Designing a minibinder against a PPC domain from Bacillus cereus

Aromatic side chains on a protein surface offer a binder something to bury, but their polar neighbours must give up water when they are covered. That was the problem on this PPC domain-containing protein from Bacillus cereus, where tyrosine-rich strands lie beside loops bearing hydroxyl, amide and carboxylate groups. All structures and binding outcomes here were computed, and no measured affinity supports them.

The target sequence was: MSTQKGNPQEKGRNQDQEPNQNVEEASILTFPAQIKGSLVGDDSLDVYKVTVNEPKNLHIAVQNENKIGMTWVLHHESDLQQYVAYGKEQGDSIIESYQAKPGTYYLYVYKYTNQNGTYQLSVN

The starting binder, 89 residues long, was: NNEELNREILDELRLLFHRLLKKLLNVSSVEEFEEAVKEFLEEIEAMYEKRKDEMDEEAEKRYFELVREMMEDIKERYKKLVEREAAAQ

Co-folded model of the target and the binder:
């Protein structure tokens, strides 16, 4: 008996699906998420769309696999200039928790140097 | 708590770069690129003026090292944009 609930529109979910360097191209994120991504050359920003349906303590962690200059920032869709959270370094991990109200958020994972690398993103 | 404050200052600089990066990925001309970078440099200068009395020598060194790394990335992006515009002529 199949319990599959697949939807063809979910093909790009929980993936670093390029191009995803703006909100219009954001990769869809569904909970819980574990995503492998890359920041190489001109691909220096990966944007993920995070939909929160009920109040939730979002735990966002990025593993900086190549020790490059990278981090992440979270915005509510209503204000893409002012962050609601940003990642804090704990060794090779860049981690923060945020008590999110229902709404749509955009998670930006970016590098701020010329270095290239990969990362593991988890959102729970 | 000097290390925590230094951390916050560097995080603010990264957040300024984040705003610049979003603009640079959407520019369509060298003029738009140059305007975005000018604005970024003005923000960095303003932030430095606000924070300089809170920085010790190590914090100031780390601040300008990070700015230099960011400018290297910006310079590479500028070169690629100029090359792309020349090829489209």
């Amino acid at each position: 008996m199949s319990t599959q609930k697949g939807n063809p529109q979910e093909k790009g979910r929980n993936q670093d699906q390029e191009p995803n360097q703006n909100v219009e191209e954001a990769s869809i994120l569904t909970f819980p998420a574990q995503i492998k991504g890359s920041l190489v050359g001109d691909d220096s920003l990966d944007v993920y769309k995070v939909t929160v349906n009920e109040p939730k303590n979002l735990h966002i962690a990025v593993q900086n696999e190549n020790k490059i200059g990278m981090t992440w920032v979270l915005h509510h869709e209503s204000d893409l200039q002012q962050y609601v959270a940003y990642g804090k370094e704990q060794g090779d991990s860049i981690i923060e928790s945020y008590q999110a109200k229902p709404g749509t958020y955009y998670l930006y994972v970016y590098k701020y140097t010329n270095q290239n690398g990969t990362y593991q993103l988890s959102v729970n | 708590n000097n290390e925590e404050l230094n951390r916050e200052i560097l995080d603010e600089l990264r957040l300024l770069f984040h705003r610049l990066l979003k603009k640079l990925l959407n520019v369509s001309s060298v003029e738009e690129f140059e305007e975005a970078v000018k604005e970024f440099l003005e923000e960095i200068e303003a932030m430095y003026e606000k924070r300089k009395d809170e920085m010790d020598e190590e914090a100031e060194k780390r601040y300008f090292e990070l700015v230099r790394e960011m400018m290297e990335d910006i310079k590479e992006r500028y070169k690629k944009l100029v090359e792309r515009e020349a090829a489209a002529q």

The binder's first helix lay across the target's Tyr86, Tyr108, Tyr110 and Tyr112, while its third helix met the loops around target Asp42 and Thr113. Each candidate was made from the best design so far, called the baseline, and compared with it. Replacements were always in the binder.

The first candidate changed Lys22 to Leu. The lysine had hydrogen-bonded to the backbone of target Leu80 and rested against Tyr108. This was a poorer predicted binder than the start. Leucine kept the tyrosine contact but could not donate the hydrogen bond, which probably explained the loss.

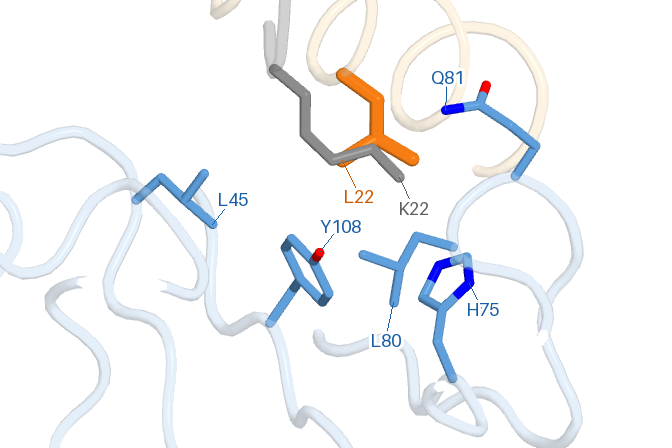
Lys22 to Leu near target Leu80 and Tyr108, with the old side chain gray, the new one orange and target residues blue. In every panel, a dashed line is a polar contact in that particular model; some don't hold up in repeat predictions, and the text doesn't count them.

Next came Arg14 to Ile. Arginine had lain against target Tyr112 and hydrogen-bonded to it, while its backbone bonded to Tyr110. The candidate scored below the baseline. Isoleucine preserved the backbone bond and some packing, but the hydrogen bond to Tyr112 disappeared, suggesting that arginine's polar tip mattered.

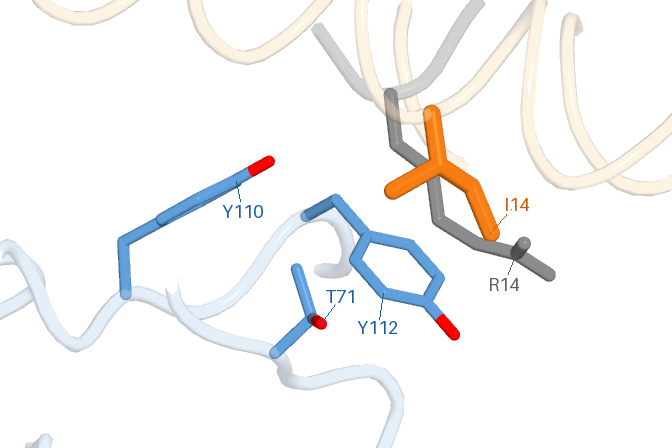
Arg14 to Ile beside target Thr71, Tyr110 and Tyr112.

One candidate combined Asp11 to Ser, Leu66 to Glu and Asp73 to Glu. The old residues had touched target Tyr86, Tyr112 and the Thr113–Asn114 pair, respectively. It was a much poorer predicted binder. Ser11 and Glu66 only grazed their tyrosines, and Glu73 traded the loop contacts for a salt bridge with target Lys111. The new ion pair apparently could not make up for the lost packing.

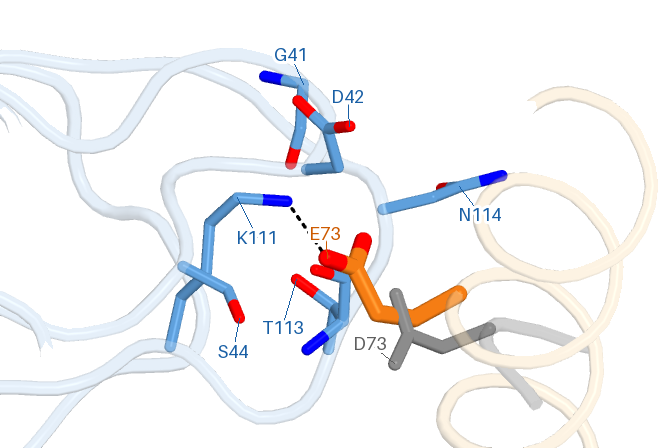
Asp73 to Glu near target Lys111, Thr113 and Asn114.

Leu21 to Ile was paired with Glu76 to Arg. Leucine had sat against target Tyr110, and glutamate had just brushed Asn114. The pair scored far below the baseline, and the binder could not be placed reliably. Isoleucine's branch near the backbone may have fitted badly, but the charge reversal could also have been responsible.

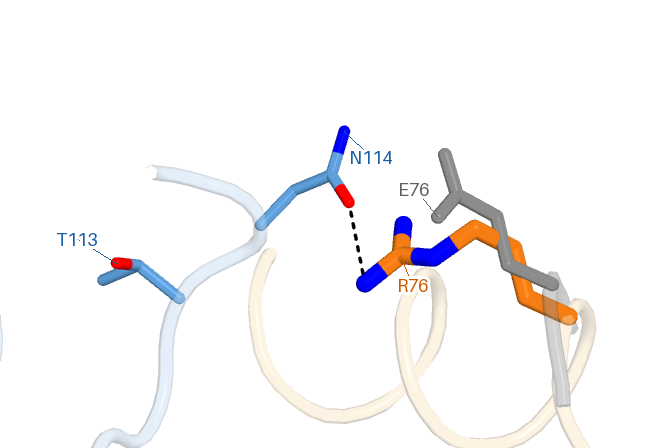
Glu76 to Arg near target Thr113 and Asn114.

Glu12 to Gln, Leu25 to Gln and Asp73 to Tyr were tried together. Glu12 had no persistent partner, Leu25 had touched target Gln21 and Leu45, and Asp73 had met Thr113 and Asn114. The result was a better predicted binder and became the baseline. Tyr73 hydrogen-bonded to target Ser44 and the Gly41 backbone and lay against Ser44, Tyr112, Thr113 and Asn114. Gln12 skimmed target Tyr83 and Tyr86, while Gln25 kept only Leu45. A ring tipped with a hydroxyl plausibly suited the gap between the loops, although this comparison could not apportion credit.

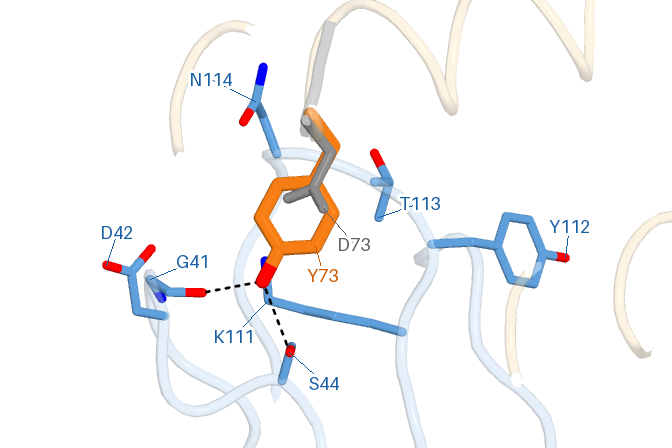
Asp73 to Tyr among target Gly41, Ser44, Tyr112, Thr113 and Asn114.

The following replacement, Lys80 to Asn, altered a residue that had formed a salt bridge with target Asp42. It scored above the baseline and was carried forward. Asparagine touched and hydrogen-bonded to Asp42, and the binder's Arg77 gained contact with the same residue, including a bond to its backbone. Exposed salt bridges often contribute little, and the shorter amide may have let the helix settle against this loop.

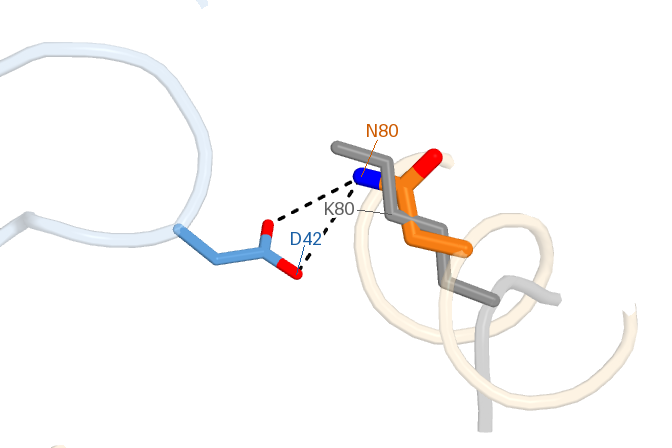
Lys80 to Asn beside target Asp42.

Tyr73 to Arg was then tested alone. In this baseline the tyrosine bridged the loops and also touched and hydrogen-bonded to target Lys111. The candidate was a far poorer predicted binder. Arginine made hydrogen bonds to both loops and a salt bridge with target Asp42, but it brought positive charge close to Lys111, and the binder's Arg77 lost its bond to target Ser44. Repulsion and the missing ring likely outweighed the added polar contacts.

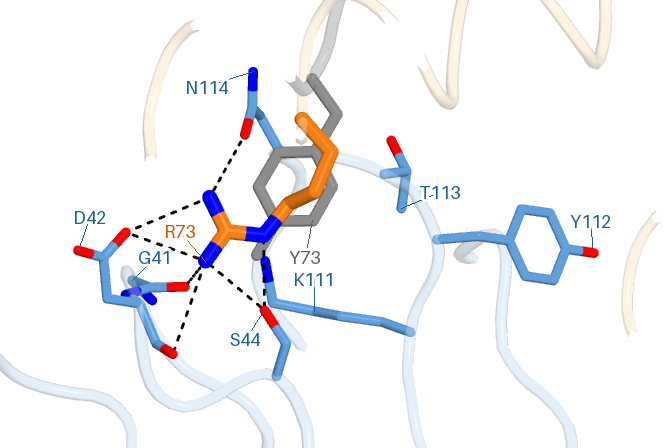
Tyr73 to Arg near target Asp42, Ser44 and Lys111.

Another candidate carried Arg14 to Ile, Leu21 to Ala and Arg84 to Glu. Arg14 had bonded to target Tyr110 and Tyr112, Leu21 had touched Ser44 and Tyr110, and Arg84 had paired with Asp42. It fell far below the baseline. Ile14 again lacked the bond to target Tyr112, Ala21 no longer reached the target, and Glu84 faced the like charge of Asp42. Each could have contributed.

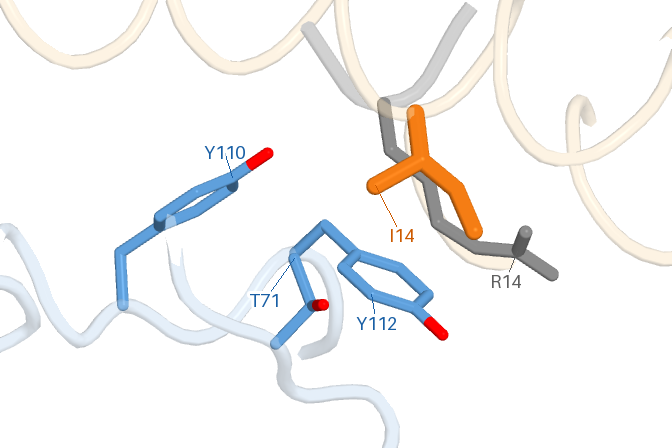
Arg14 to Ile beside target Thr71, Tyr110 and Tyr112.

Phe17 to Met, Leu21 to Pro and Lys22 to Gln altered the middle of the first helix. Phe17 had met target Tyr112, Leu21 had met Ser44 and Tyr110, and Lys22 had reached Leu80 and Tyr108. This was a much poorer predicted binder, with no dependable model of the complex. Proline was the obvious suspect, since it lacks the backbone NH that a helix needs, but it was not tested alone.

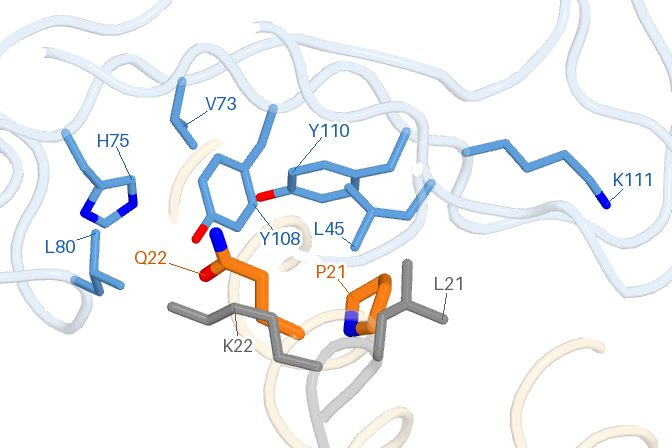
Lys22 to Gln and Leu21 to Pro near target Leu80, Tyr108 and Tyr110.

Phe17 to Gln came with Gln25 to Met, at positions touching target Tyr112 and Gln21, respectively. The candidate scored far below the baseline, and its position on the target was uncertain. Position 25 had accommodated nonpolar leucine in the starting design, so loss of the phenyl ring seemed the likelier cause.

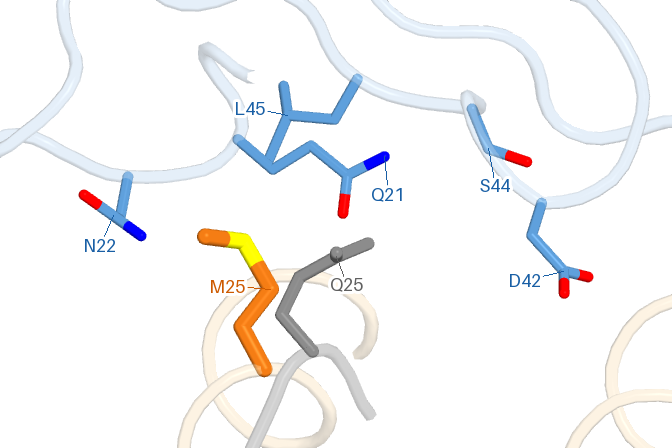
Gln25 to Met near target Gln21, Asn22 and Leu45.

Phe17 to Val was combined with Tyr73 to Arg. Both rings had lain against target Tyr112, with Tyr73 also linking the loops. The combination was a far poorer predicted binder and had no trustworthy docked arrangement. Arg73 had already been costly alone, so the effect of valine remained unclear.

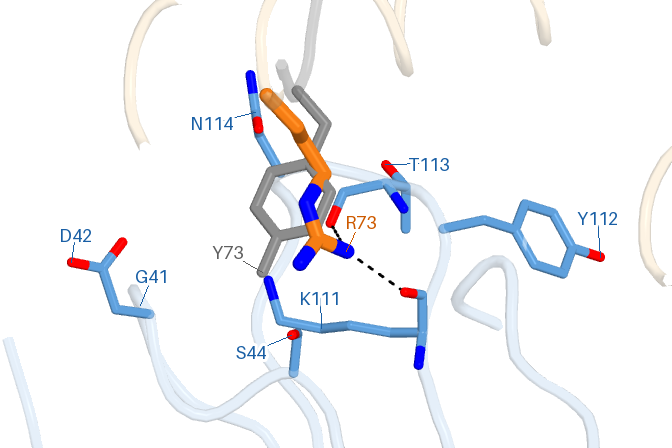
Tyr73 to Arg near target Ser44, Lys111 and Tyr112.

On the third helix, Glu69 to Lys, Met70 to Tyr and Arg77 to Gln were made together. Glu69 had touched target Thr113, Met70 had touched Tyr112, and Arg77 had bonded to Ser44 and the Asp42 backbone. The candidate scored far below the baseline, and its binding geometry was unresolved. Crowding at position 70 or the reversed charge at 69 were possibilities, but there were no reliable contacts to check.

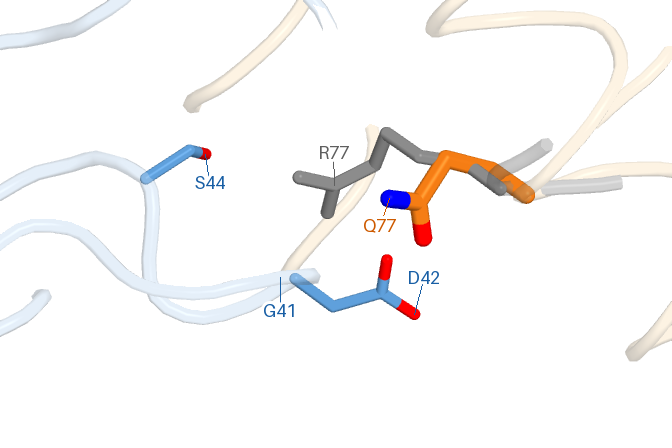
Arg77 to Gln, laid onto the baseline's pose, near target Gly41, Asp42 and Ser44.

Leu66 to Ile exchanged one isomer for another at a position resting on target Tyr112. It was a much poorer predicted binder. Ile66 still touched that tyrosine, but the binder's Tyr73 lost its bond to the target's Gly41 backbone and its packing with Lys111 and Asn114. The different branching may have shifted the helix, although the local contacts did not explain so large a drop.

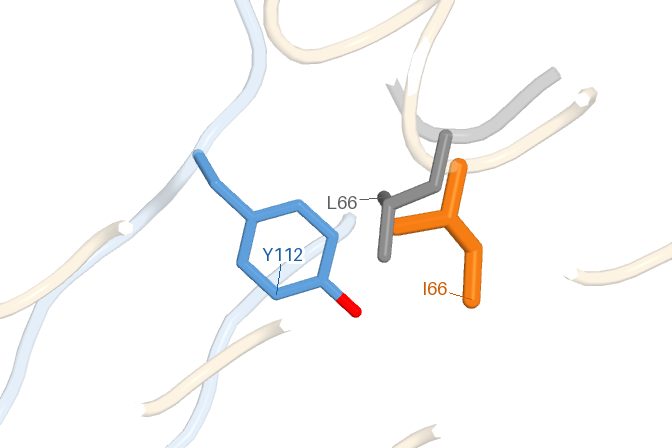
Leu66 to Ile beside target Tyr112.

His18 to Phe was accompanied by Lys23 to Ser. Histidine had sat among target Val73, Tyr108 and Tyr110, whereas Lys23 had no lasting target contact. This candidate scored above the baseline and replaced it. Phe18 kept those neighbours and also reached target Leu45, while Ser23 stayed out of the interface. A nonpolar ring probably suited this hydrophobic patch better than imidazole, though a contribution from serine could not be excluded.

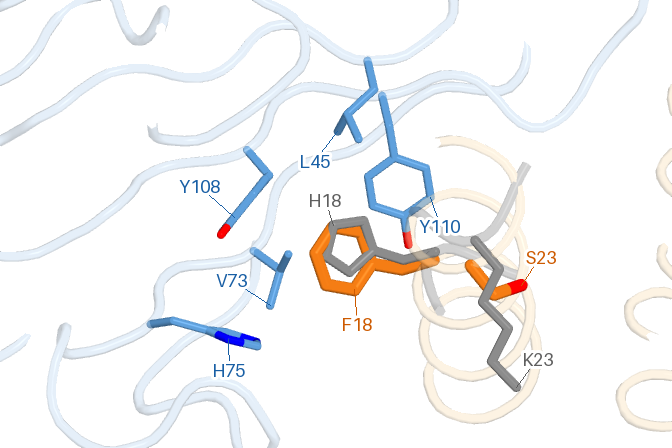
His18 to Phe and Lys23 to Ser, with target Leu45, Val73, Tyr108 and Tyr110.

Leu15 to Phe, Leu21 to Met and Arg84 to Lys each kept the general character of the side chain. Leu15 had touched target Val73, Tyr83 and Tyr86, Leu21 had touched Ser44 and Tyr110, and Arg84 had paired with Asp42. Together they gave a poorer predicted binder. Phe15 exchanged target Tyr86 for His75, Met21 left Tyr110 and only grazed Ser44, and Lys84 made no salt bridge. Similar chemistry apparently did not guarantee the same reach and fit.

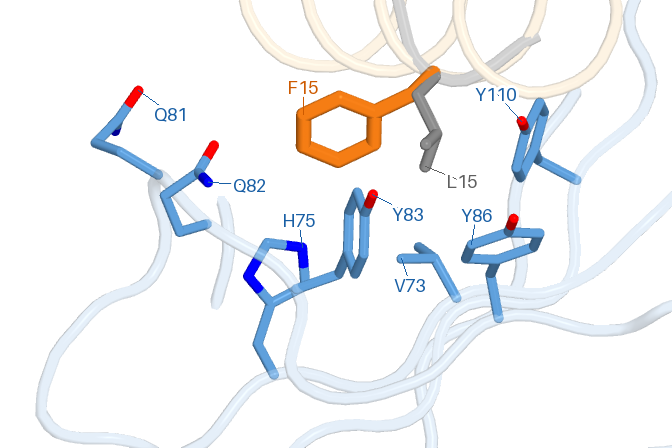
Leu15 to Phe near target Val73, His75, Tyr83 and Tyr86.

Arg77 to Leu changed a residue that had leaned on target Asp42 and hydrogen-bonded to its backbone and to Ser44. The candidate scored about level with the baseline, which was retained. Leucine kept only the packing against Asp42. The lost bonds seemed to be worth little, perhaps because water could satisfy the same groups.

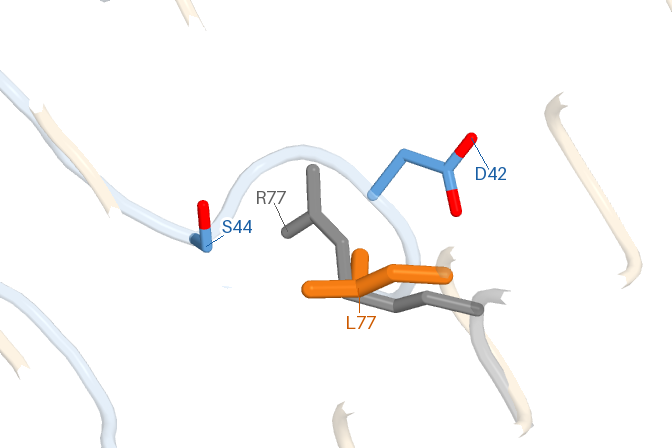
Arg77 to Leu beside target Asp42 and Ser44.

Leu15 to Phe returned alongside Arg77 to Lys. Leu15 had contacted target Val73, Tyr83 and Tyr86, and Arg77 had engaged Asp42 and Ser44. Predicted binding was essentially unchanged, and the baseline stayed. Phe15 touched only target Tyr83, while Lys77 kept the hydrogen bonds and added a salt bridge with Asp42. Unless the effects cancelled, Phe15 was tolerated, which pointed to Met21 or Lys84 as the trouble in its earlier combination.

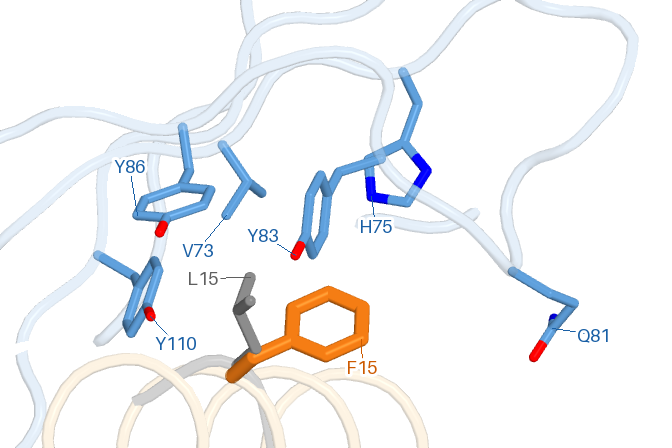
Leu15 to Phe near target Val73, Tyr83 and Tyr86.

Asp11 to Thr, Phe18 to Tyr and Tyr73 to Ala were tested as a set. Asp11 had touched target Tyr86, Phe18 had filled the hydrophobic patch, and Tyr73 had spanned the loops. The set scored below the baseline. Thr11 kept its contact, and Tyr18 gained a hydrogen bond to target His75 but lost Leu45. Ala73 retained only target Thr113 and Asn114, making the broken link between the loops a likely cause. The milder decline than with Arg73 hinted that misplaced charge cost more than empty space.

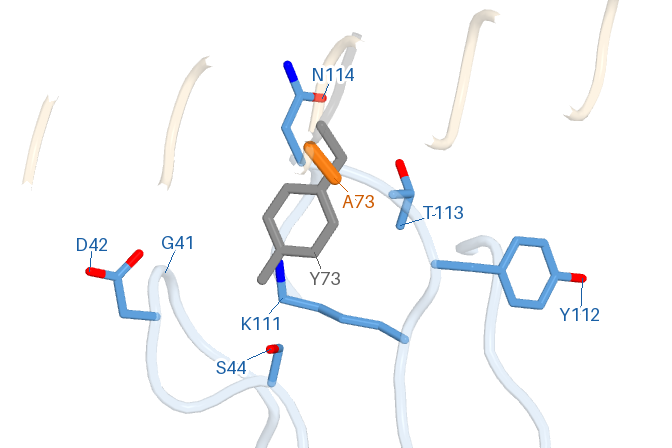
Tyr73 to Ala near target Gly41, Ser44, Thr113 and Asn114.

Arg14 to Phe was joined by Glu76 to Asn. Arginine had touched target Thr71 and Tyr112 and bonded to Tyr110 and Tyr112, while glutamate had rested on Asn114. This was a far poorer predicted binder. Asn76 added a hydrogen bond to target Asn114, but Phe14, like isoleucine before it, could not make arginine's bond to Tyr112. The binder's Leu15 and Phe18 also lost contacts, suggesting a disturbed first helix, though neither replacement was isolated.

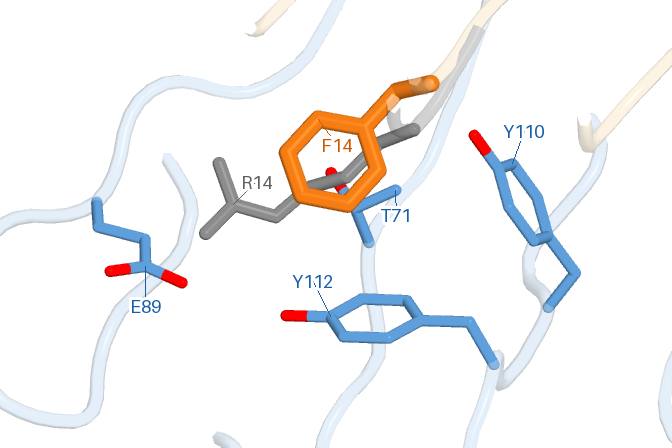
Arg14 to Phe near target Thr71, Tyr110 and Tyr112.

The best design overall carried Glu12 to Gln, His18 to Phe, Lys23 to Ser, Leu25 to Gln, Asp73 to Tyr and Lys80 to Asn. It was a far better predicted binder than the start, with a confidently modelled interface.

Its sequence was: NNEELNREILDQLRLLFFRLLKSLQNVSSVEEFEEAVKEFLEEIEAMYEKRKDEMDEEAEKRYFELVREMMEYIKERYKNLVEREAAAQ

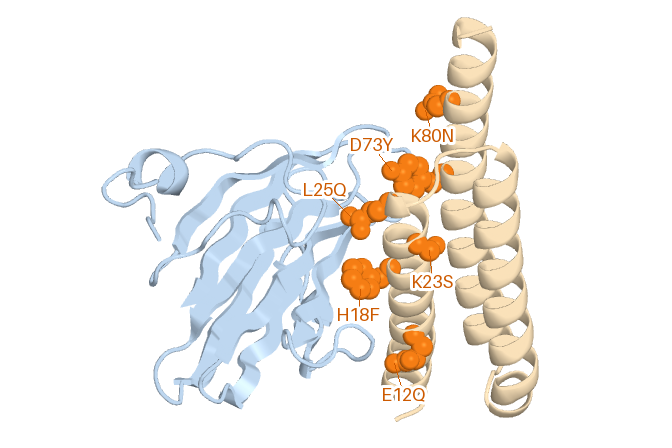
The final complex, with the target pale blue, the binder pale orange and side chains that differ from the start as orange spheres.

On the first helix, the predictions favored a nonpolar ring at position 18, against target Leu45, Val73, Tyr108 and Tyr110. They favored long hydrogen-bond donors on either side, Arg14 for target Tyr112 and Lys22 for the Leu80 backbone. Phe17 and Leu21 also appeared worth keeping against the target's tyrosines, although they were only changed in combinations.

On the third helix, the predictions favored leucine at 66 against target Tyr112, and tyrosine at 73 to fill the space between the loops and bond to Gly41 and Ser44. Beside target Asp42 they preferred a short amide at 80, with Arg84 probably helping through its salt bridge. Position 77, and probably 15, allowed more freedom. They argued against purely hydrophobic side chains at 14 and 22, isoleucine at 66, positive charge at 73 and, less directly, proline within a helix or an acid facing target Asp42.